# Tuning an antibody against a Streptomyces TIGR03067 protein

The starting design is an antibody Fv, a pair of heavy-chain and light-chain variable domains, set against strands and neighbouring loops of a TIGR03067 domain-containing protein from Streptomyces. Nothing here was measured: all structures and outcomes come from computational prediction.

Target, possibly one domain of the full protein: MSAVGMLAGAAAVAALMSAPAASASPGDDKPVSLLGTWTGERQVISSANGFFEGPVSLQVTEQQDRTFKGLTRYVTSGGVRVEKTVVGAFTPHRSVMAGSNDEGVYTFELVHRDVLEYCYTEHGGDASVTSCGKLVRNHR

Starting design: VH: EVQLVESGGGLVQPGGSLRLSCAASGFTLSDYYMTWVRQAPGKGLEWVSVILVSGDTYYADSVKGRFTISRHNSKNTLFLQMNSLRAEDTAVYYCARLRTKGRAYVWGQGTTVTVSS VL: DIQMTQSPSSLSASVGDRVTITCRASQSISTNLNWYQQKPGKAPKLLIFAANKLQTGAPSRFSGSGSGTDFTLTISSLQPEDFATYYCQQYNDSPILTFGQGTKLEIK

The two are predicted to dock like this:
Amino acid sequence: MSAVGMLAGAAAVAALMSAPAASASPGDDKPVSLLGTWTGERQVISSANGFFEGPVSLQVTEQQDRTFKGLTRYVTSGGVRVEKTVVGAFTPHRSVMAGSNDEGVYTFELVHRDVLEYCYTEHGGDASVTSCGKLVRNHR
Amino acid sequence: EVQLVESGGGLVQPGGSLRLSCAASGFTLSDYYMTWVRQAPGKGLEWVSVILVSGDTYYADSVKGRFTISRHNSKNTLFLQMNSLRAEDTAVYYCARLRTKGRAYVWGQGTTVTVSS
Amino acid sequence: DIQMTQSPSSLSASVGDRVTITCRASQSISTNLNWYQQKPGKAPKLLIFAANKLQTGAPSRFSGSGSGTDFTLTISSLQPEDFATYYCQQYNDSPILTFGQGTKLEIK
Repeated sequence: MSAVGMLAGAAAVAALMSAPAASASPGDDKPVSLLGTWTGERQVISSANGFFEGPVSLQVTEQQDRTFKGLTRYVTSGGVRVEKTVVGAFTPHRSVMAGSNDEGVYTFELVHRDVLEYCYTEHGGDASVTSCGKLVRNHR
Repeated sequence: EVQLVESGGGLVQPGGSLRLSCAASGFTLSDYYMTWVRQAPGKGLEWVSVILVSGDTYYADSVKGRFTISRHNSKNTLFLQMNSLRAEDTAVYYCARLRTKGRAYVWGQGTTVTVSS
Repeated sequence: DIQMTQSPSSLSASVGDRVTITCRASQSISTNLNWYQQKPGKAPKLLIFAANKLQTGAPSRFSGSGSGTDFTLTISSLQPEDFATYYCQQYNDSPILTFGQGTKLEIK
């Protein structure tokens, strides 16, 4: 170790006091990438069809800063496979996101880098439908 | 206003080819399943093909290997390439937008294809 | 492959009559069935979805029922504008769709 008393006393304190954190821009706070395929199971309640569960996936294909576009895939209680576009956005300072499609709205929460939780509520006139699930990202 | 307009129909000899177009307005075509349905003179509706939001495609057995559904997203246009045409392909061809529950509730007015020697 | 068979192929009726049209699937399709109306020279128009749900804008005199393999479209009191051809369509193995052969409803 060099003359630590001299370096640690002045240089280390000066480095900490002058650290880029004081000059760091708040605008450097970018969200993590959501790109990739997120898979899991959903639990569903429908006013018309009752309780059921099934597989669900979200494929995020585009992301620009805090906004993203993706494709959801799931199976209805009647066994019908569905694909739908979803658009979404992060809140500015949290890992909570809002999303939508032409029939309903999502909330998302990024719990861990590769774990996403969501709820979806569908409006449309003939039934009330809510589903929630935990999605895990598979490495692409 | 949501609208679909087909074009490209006409008279063609057996073994020939045609490319149908379906121009979409008032919505983004690639956000929906898009389908072709045909109707031979005096006959019922026959599903032909579908393209999913993902771009995956599916075909009726009667046209598989001969017809290709595609889209050009920047032009907001759906296509049906029809090759090796046969007399039984003579029909009015409709494009339609699908929603959940297999609902085809937005239709074009159709374009007529006649396959005749 | 799921086949859809409609009965009858054609039907004559008078204004004010109650009309029923049936559709049978070759295997169970749950409630995954739609009904369309088509007038000559026009594109089809969706009337009923999910076997019994009335499409927005369709007249309330139209109703659907059934599940599994047997389905019925009912017109409670026939109007002059209801003379058309009616098609059932399954979506149980979506994205594959299948139409019935149609039922032509004519004025008596």

Numbering runs sequentially along each chain, rather than following an antibody scheme. Heavy-chain Tyr33, Leu52 and Ser54 gather around target Glu83, while heavy-chain Arg99, Thr100 and Arg103 meet target Glu103. Light-chain Tyr91 rests against target Val80, and light-chain Phe49 against target Asp126.

## Design 1

What is the predicted effect on binding of changing heavy-chain tyrosine 33 to asparagine and light-chain asparagine 92 to tryptophan?

Result: Strongly negative.

Tyr33, in CDR-H1, lies against target Glu83 and hydrogen-bonds to its backbone. Asn92, in CDR-L3, only grazes target residues 78 to 80. The variant has no reliable placement on the target. The shorter asparagine may not reach Glu83, or tryptophan may be too bulky; the two effects cannot be separated.

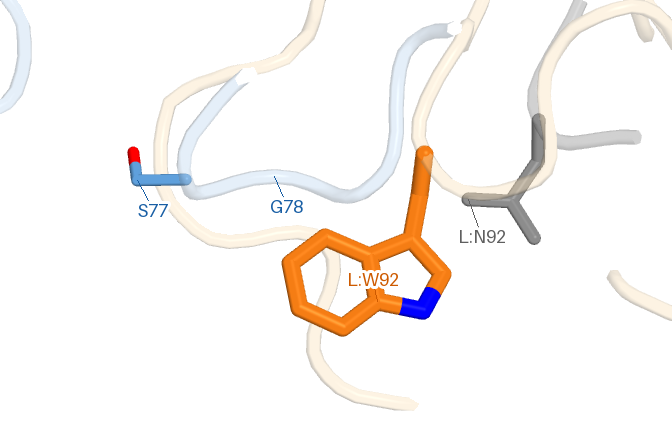
Light-chain asparagine 92 to tryptophan near target Ser77 and Gly78, with the old side chain gray, the new one orange and target residues blue. These views use one predicted model apiece and draw its polar contacts as dashes; the description keeps to bonds found in a majority of the models.

## Design 2

Is changing heavy-chain aspartate 56 to serine and light-chain phenylalanine 49 to histidine expected to raise or lower affinity?

Result: Expected to raise it. This becomes the best design so far, and both substitutions carry forward.

Asp56, in CDR-H2, puts a negative charge near target Glu83; serine removes it and makes no lasting contact. At framework position 49, histidine keeps a ring against target Asp126 and adds a hydrogen bond. Either change could help, since both suit an acidic surface.

Other contacts shift too. Heavy-chain Tyr32 gains a hydrogen bond to target Asp102, and heavy-chain Val53 now touches target Glu83. Salt bridges from heavy-chain Asp31 to target Lys69 and heavy-chain Arg103 to target Glu103 disappear, as does the contact of light-chain Lys53 with target Asp126.

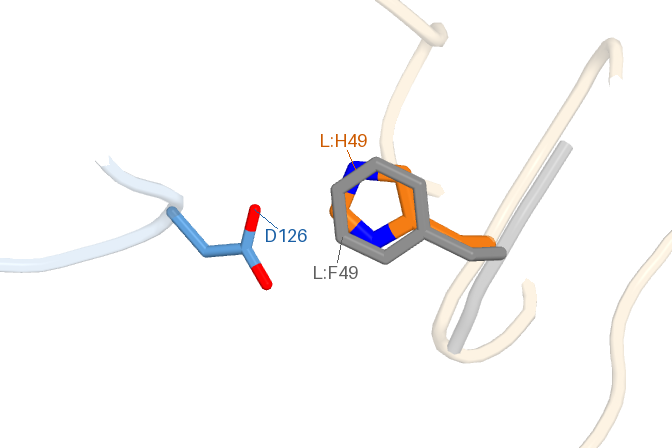
Light-chain phenylalanine 49 to histidine beside target Asp126.

## Design 3

Is heavy-chain valine 53 to histidine predicted to harm or help the complex?

Result: Very harmful, compared with design 2.

Val53, in CDR-H2, nestles against target Leu71 and Glu83. With histidine, the model cannot settle on a binding arrangement. A larger, polar ring probably fits poorly where a compact hydrocarbon sits.

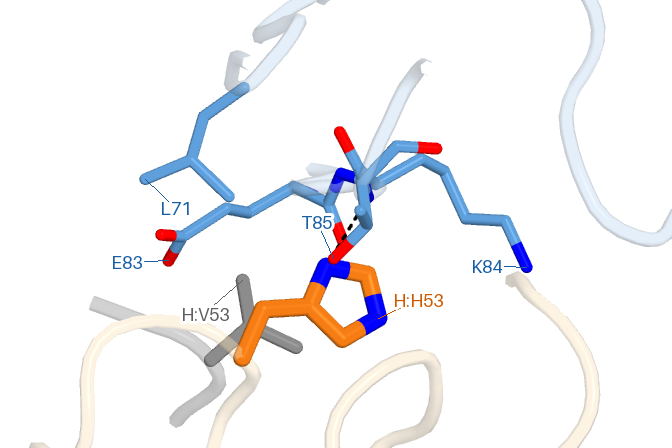
Heavy-chain valine 53 to histidine with target Leu71, Glu83, Lys84 and Thr85.

## Design 4

How does light-chain serine 94 to lysine affect predicted binding?

Result: Very negatively.

Ser94, in CDR-L3, brushes target Val80 and Arg81, and the lysine variant cannot be placed with confidence. Although the site is acidic elsewhere, a positive charge here would face a hydrophobic valine and a like-charged arginine, a plausible cause.

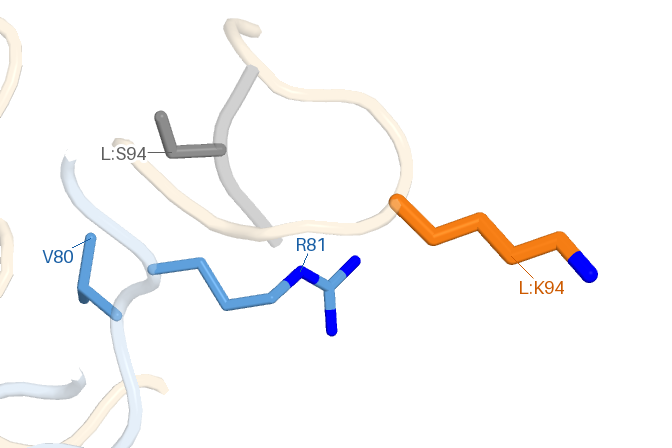
Light-chain serine 94 to lysine, overlaid on the earlier design's pose, with target Val80 and Arg81.

## Design 5

Should we expect heavy-chain serine 54 to threonine to enhance or reduce affinity?

Result: Expect a large reduction.

Ser54, in CDR-H2, hydrogen-bonds to target Glu83 through both its backbone and its side chain. Threonine keeps the hydroxyl, yet no dependable complex emerges. Its extra methyl group may crowd the site or turn the hydroxyl away.

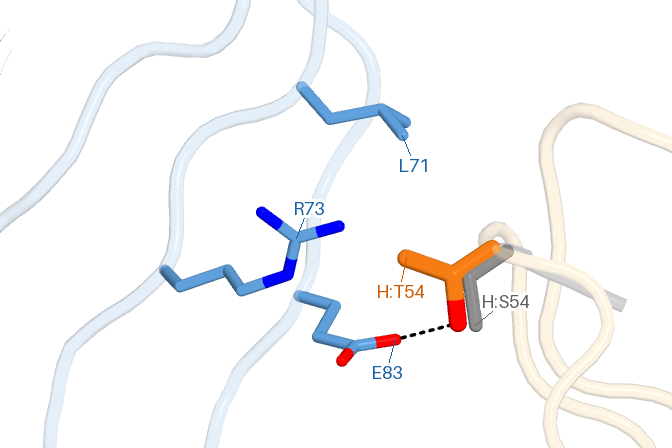
Heavy-chain serine 54 to threonine with target Leu71, Arg73 and Glu83.

## Design 6

In the model, is it harmful or helpful to change heavy-chain serine 30 to asparagine and heavy-chain threonine 100 to isoleucine?

Result: Severely harmful.

Ser30, in CDR-H1, just reaches target Thr85. Thr100, in CDR-H3, now lies against target Val82. Isoleucine might seem a good partner for valine, but the variant's position on the target is uncertain. These contacts do not explain the loss or show which substitution causes it.

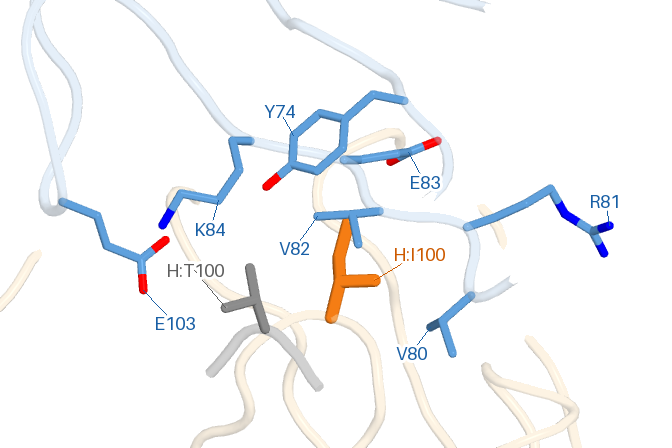
Heavy-chain threonine 100 to isoleucine, overlaid on the earlier design's pose, with target Tyr74, Val80 through Lys84, and Glu103.

## Design 7

What does heavy-chain arginine 103 to serine do to predicted binding?

Result: The effect is negative.

In the best design so far, this CDR-H3 arginine forms a salt bridge with target Asp126. Serine is short and uncharged and keeps no consistent contact, so the lost charge pair is the likely explanation.

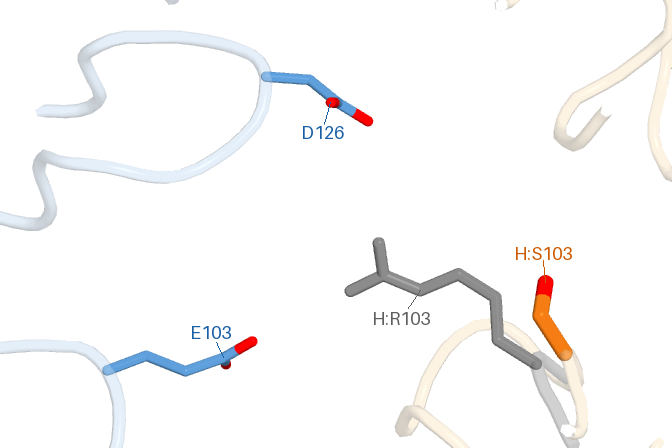
Heavy-chain arginine 103 to serine with target Glu103 and Asp126.

## Design 8

Are heavy-chain serine 54 to arginine and light-chain tyrosine 91 to valine together expected to be affinity-enhancing or affinity-reducing?

Result: Expected to be strongly reducing.

The pair replaces both the serine hydroxyl bonded to target Glu83 and the CDR-L3 ring covering target Val80. No trustworthy pose remains. Arginine could in principle pair with glutamate but may be too large here, while valine offers less surface than tyrosine. Either could be responsible.

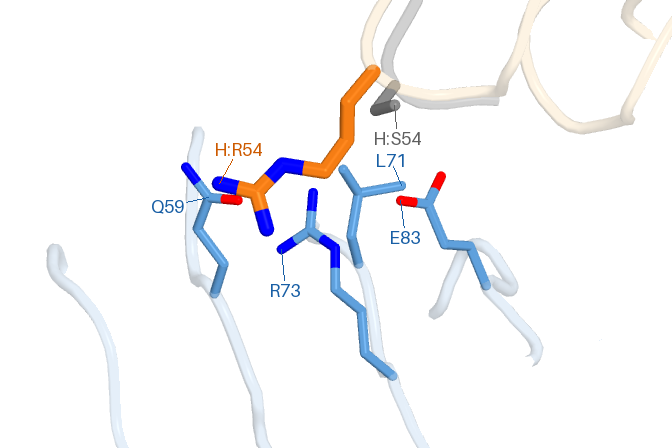
Heavy-chain serine 54 to arginine, overlaid on the earlier design's pose, with target Gln59, Leu71, Arg73 and Glu83.

## Design 9

Does heavy-chain valine 53 to proline harm or help the modelled complex?

Result: It helps greatly. Proline is added to design 2, making this the best design so far.

Where valine touches target Leu71 and Glu83, proline sits against target Thr85. That exchange alone hardly explains so large a gain. Proline is compact, unlike the histidine tried earlier, and its ring restricts the backbone, so it may hold CDR-H2 in a suitable shape.

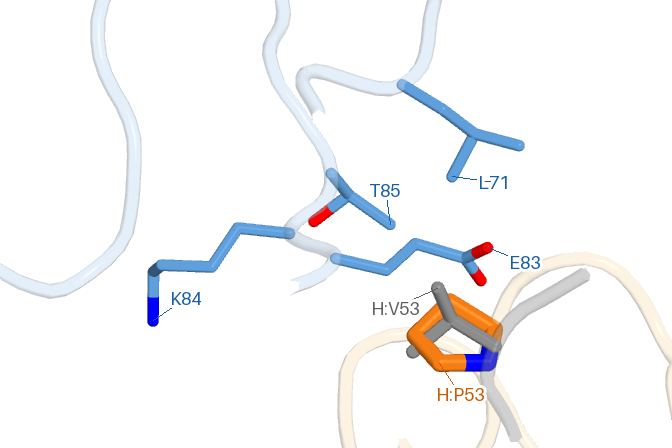
Heavy-chain valine 53 to proline with target Leu71, Glu83, Lys84 and Thr85.

## Design 10

What is the predicted effect of light-chain serine 94 to methionine on binding?

Result: Neutral. Design 9 remains the best design so far.

Methionine turns serine's glancing contact with target Val80 and Arg81 into closer packing against Val80. Being long but uncharged, it may avoid lysine's difficulty, though the added contact brings no clear benefit.

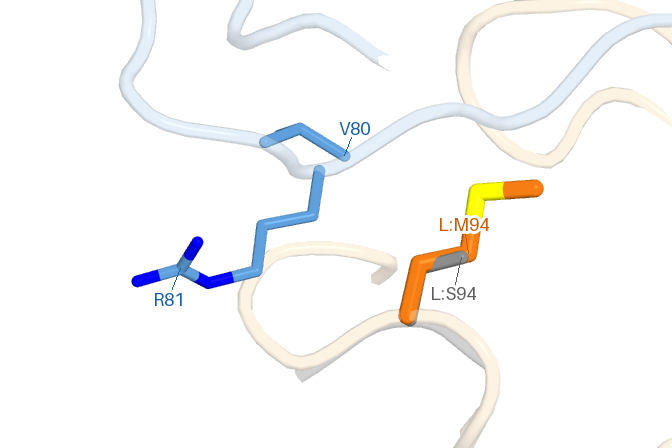
Light-chain serine 94 to methionine with target Val80 and Arg81.

## Design 11

Is combining heavy-chain alanine 104 to leucine with light-chain serine 94 to methionine expected to strengthen or weaken binding?

Result: Expected to strengthen it. Both carry forward in the new best design so far.

Met94 again meets target Val80. Since it is neutral alone, the gain points to Leu104, by itself or in partnership with methionine. Neither alanine nor leucine at this CDR-H3 position contacts the target consistently, so leucine may act by shaping the loop.

Heavy-chain Arg99 gains a salt bridge to target Asp102, although it also approaches the like-charged target Lys84. Heavy-chain Pro53 gains contact with target Glu83.

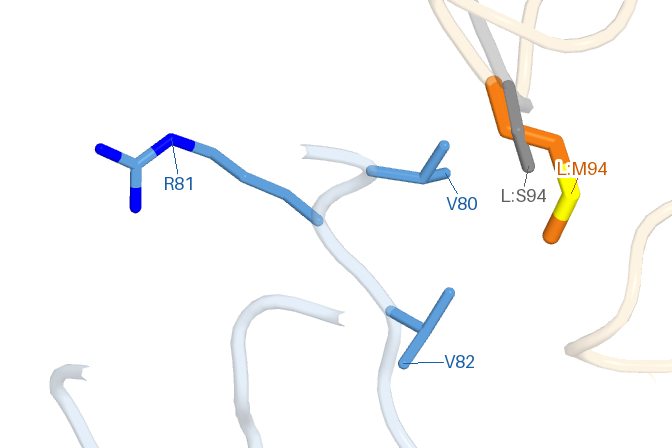
Light-chain serine 94 to methionine with target Val80, Arg81 and Val82.

## Design 12

Is heavy-chain threonine 100 to isoleucine, on its own, predicted to be harmful or helpful?

Result: Harmful, compared with design 11.

Isoleucine preserves the contact with target Val82, but neighbouring salt bridges vanish: heavy-chain Arg99 loses target Asp102, and heavy-chain Lys101 loses target Glu103 and Glu122. The larger, nonpolar side chain may shift CDR-H3 away from these acids.

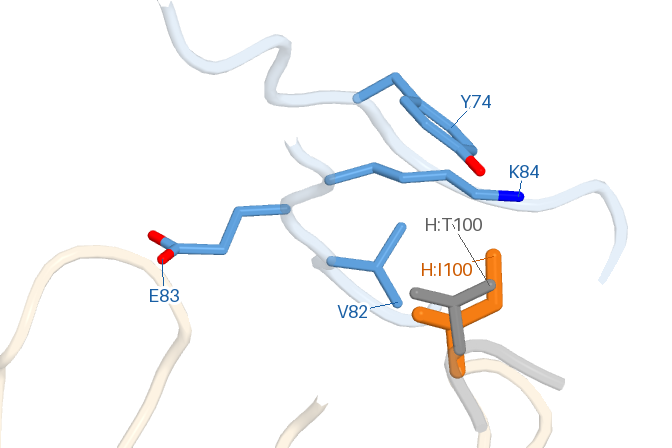
Heavy-chain threonine 100 to isoleucine with target Tyr74, Val82, Glu83 and Lys84.

## Design 13

What is the computed effect on binding of heavy-chain tyrosine 33 to glutamate together with heavy-chain threonine 100 to tyrosine?

Result: Strongly negative.

The model finds no convincing way to seat this variant. Glutamate replaces the ring and hydroxyl that engage target Glu83 with a like charge, while tyrosine adds bulk beside target Val82. Both are plausible causes, and neither is tested alone.

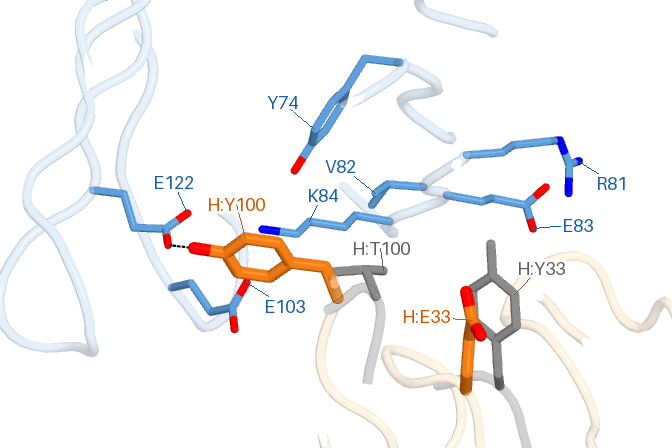
Heavy-chain threonine 100 to tyrosine and tyrosine 33 to glutamate with target Tyr74, Arg81 through Lys84, Glu103 and Glu122.

## Design 14

Is heavy-chain serine 54 to isoleucine expected to increase or decrease affinity?

Result: Expected to decrease it greatly.

Isoleucine keeps the backbone hydrogen bond to target Glu83 and rests against target Leu71 and Glu83, but loses the side-chain hydrogen bond. Taken with the threonine and arginine variants, this suggests that the position needs both serine's hydroxyl and its small size.

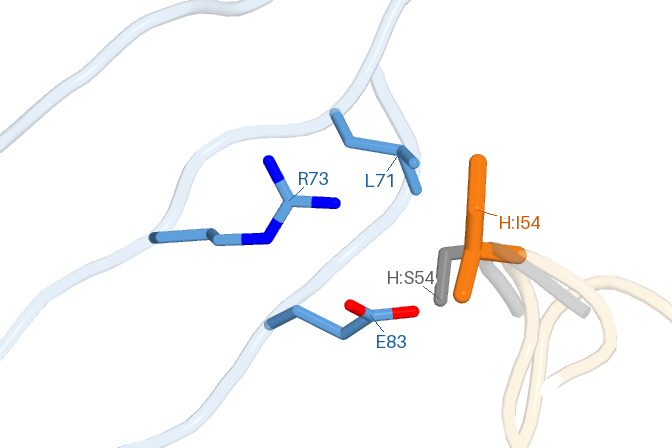
Heavy-chain serine 54 to isoleucine with target Leu71, Arg73 and Glu83.

## What this target wants from a binder

Design 11 is the best overall, predicted to be far better than the start and with a confidently modelled interface. It carries heavy-chain Pro53, Ser56 and Leu104, and light-chain His49 and Met94.

Final design: VH: EVQLVESGGGLVQPGGSLRLSCAASGFTLSDYYMTWVRQAPGKGLEWVSVILPSGSTYYADSVKGRFTISRHNSKNTLFLQMNSLRAEDTAVYYCARLRTKGRLYVWGQGTTVTVSS VL: DIQMTQSPSSLSASVGDRVTITCRASQSISTNLNWYQQKPGKAPKLLIHAANKLQTGAPSRFSGSGSGTDFTLTISSLQPEDFATYYCQQYNDMPILTFGQGTKLEIK

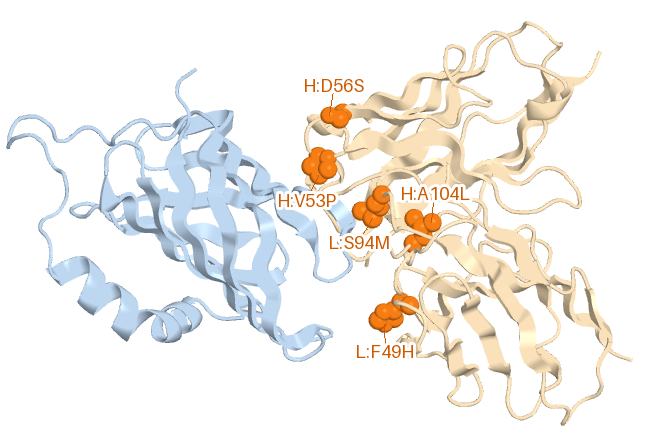
The whole final complex, with the target pale blue, the binder pale orange and side chains that differ from the start as orange spheres.

Around target Glu83, the predictions favor heavy-chain serine at 54, compact and rigid proline at 53, and the existing tyrosine at 33, though that tyrosine is only replaced alongside other substitutions. Removing the acid at heavy-chain 56 may also help. Its partner substitution, light-chain His49, is not among the final contacts.

Facing target Asp102, Glu103, Glu122 and Asp126, they favor positive side chains: heavy-chain Arg99, Lys101 and Arg103. Small, polar Thr100 and noncontacting Leu104 in the same loop appear to support that arrangement. Target Val80 is met by uncharged light-chain Asn32, Tyr91 and Met94.

The predictions argue against enlarging heavy-chain 54 or 100, putting histidine at heavy-chain 53, removing the charge at heavy-chain 103, or placing lysine at light-chain 94, beside target Arg81.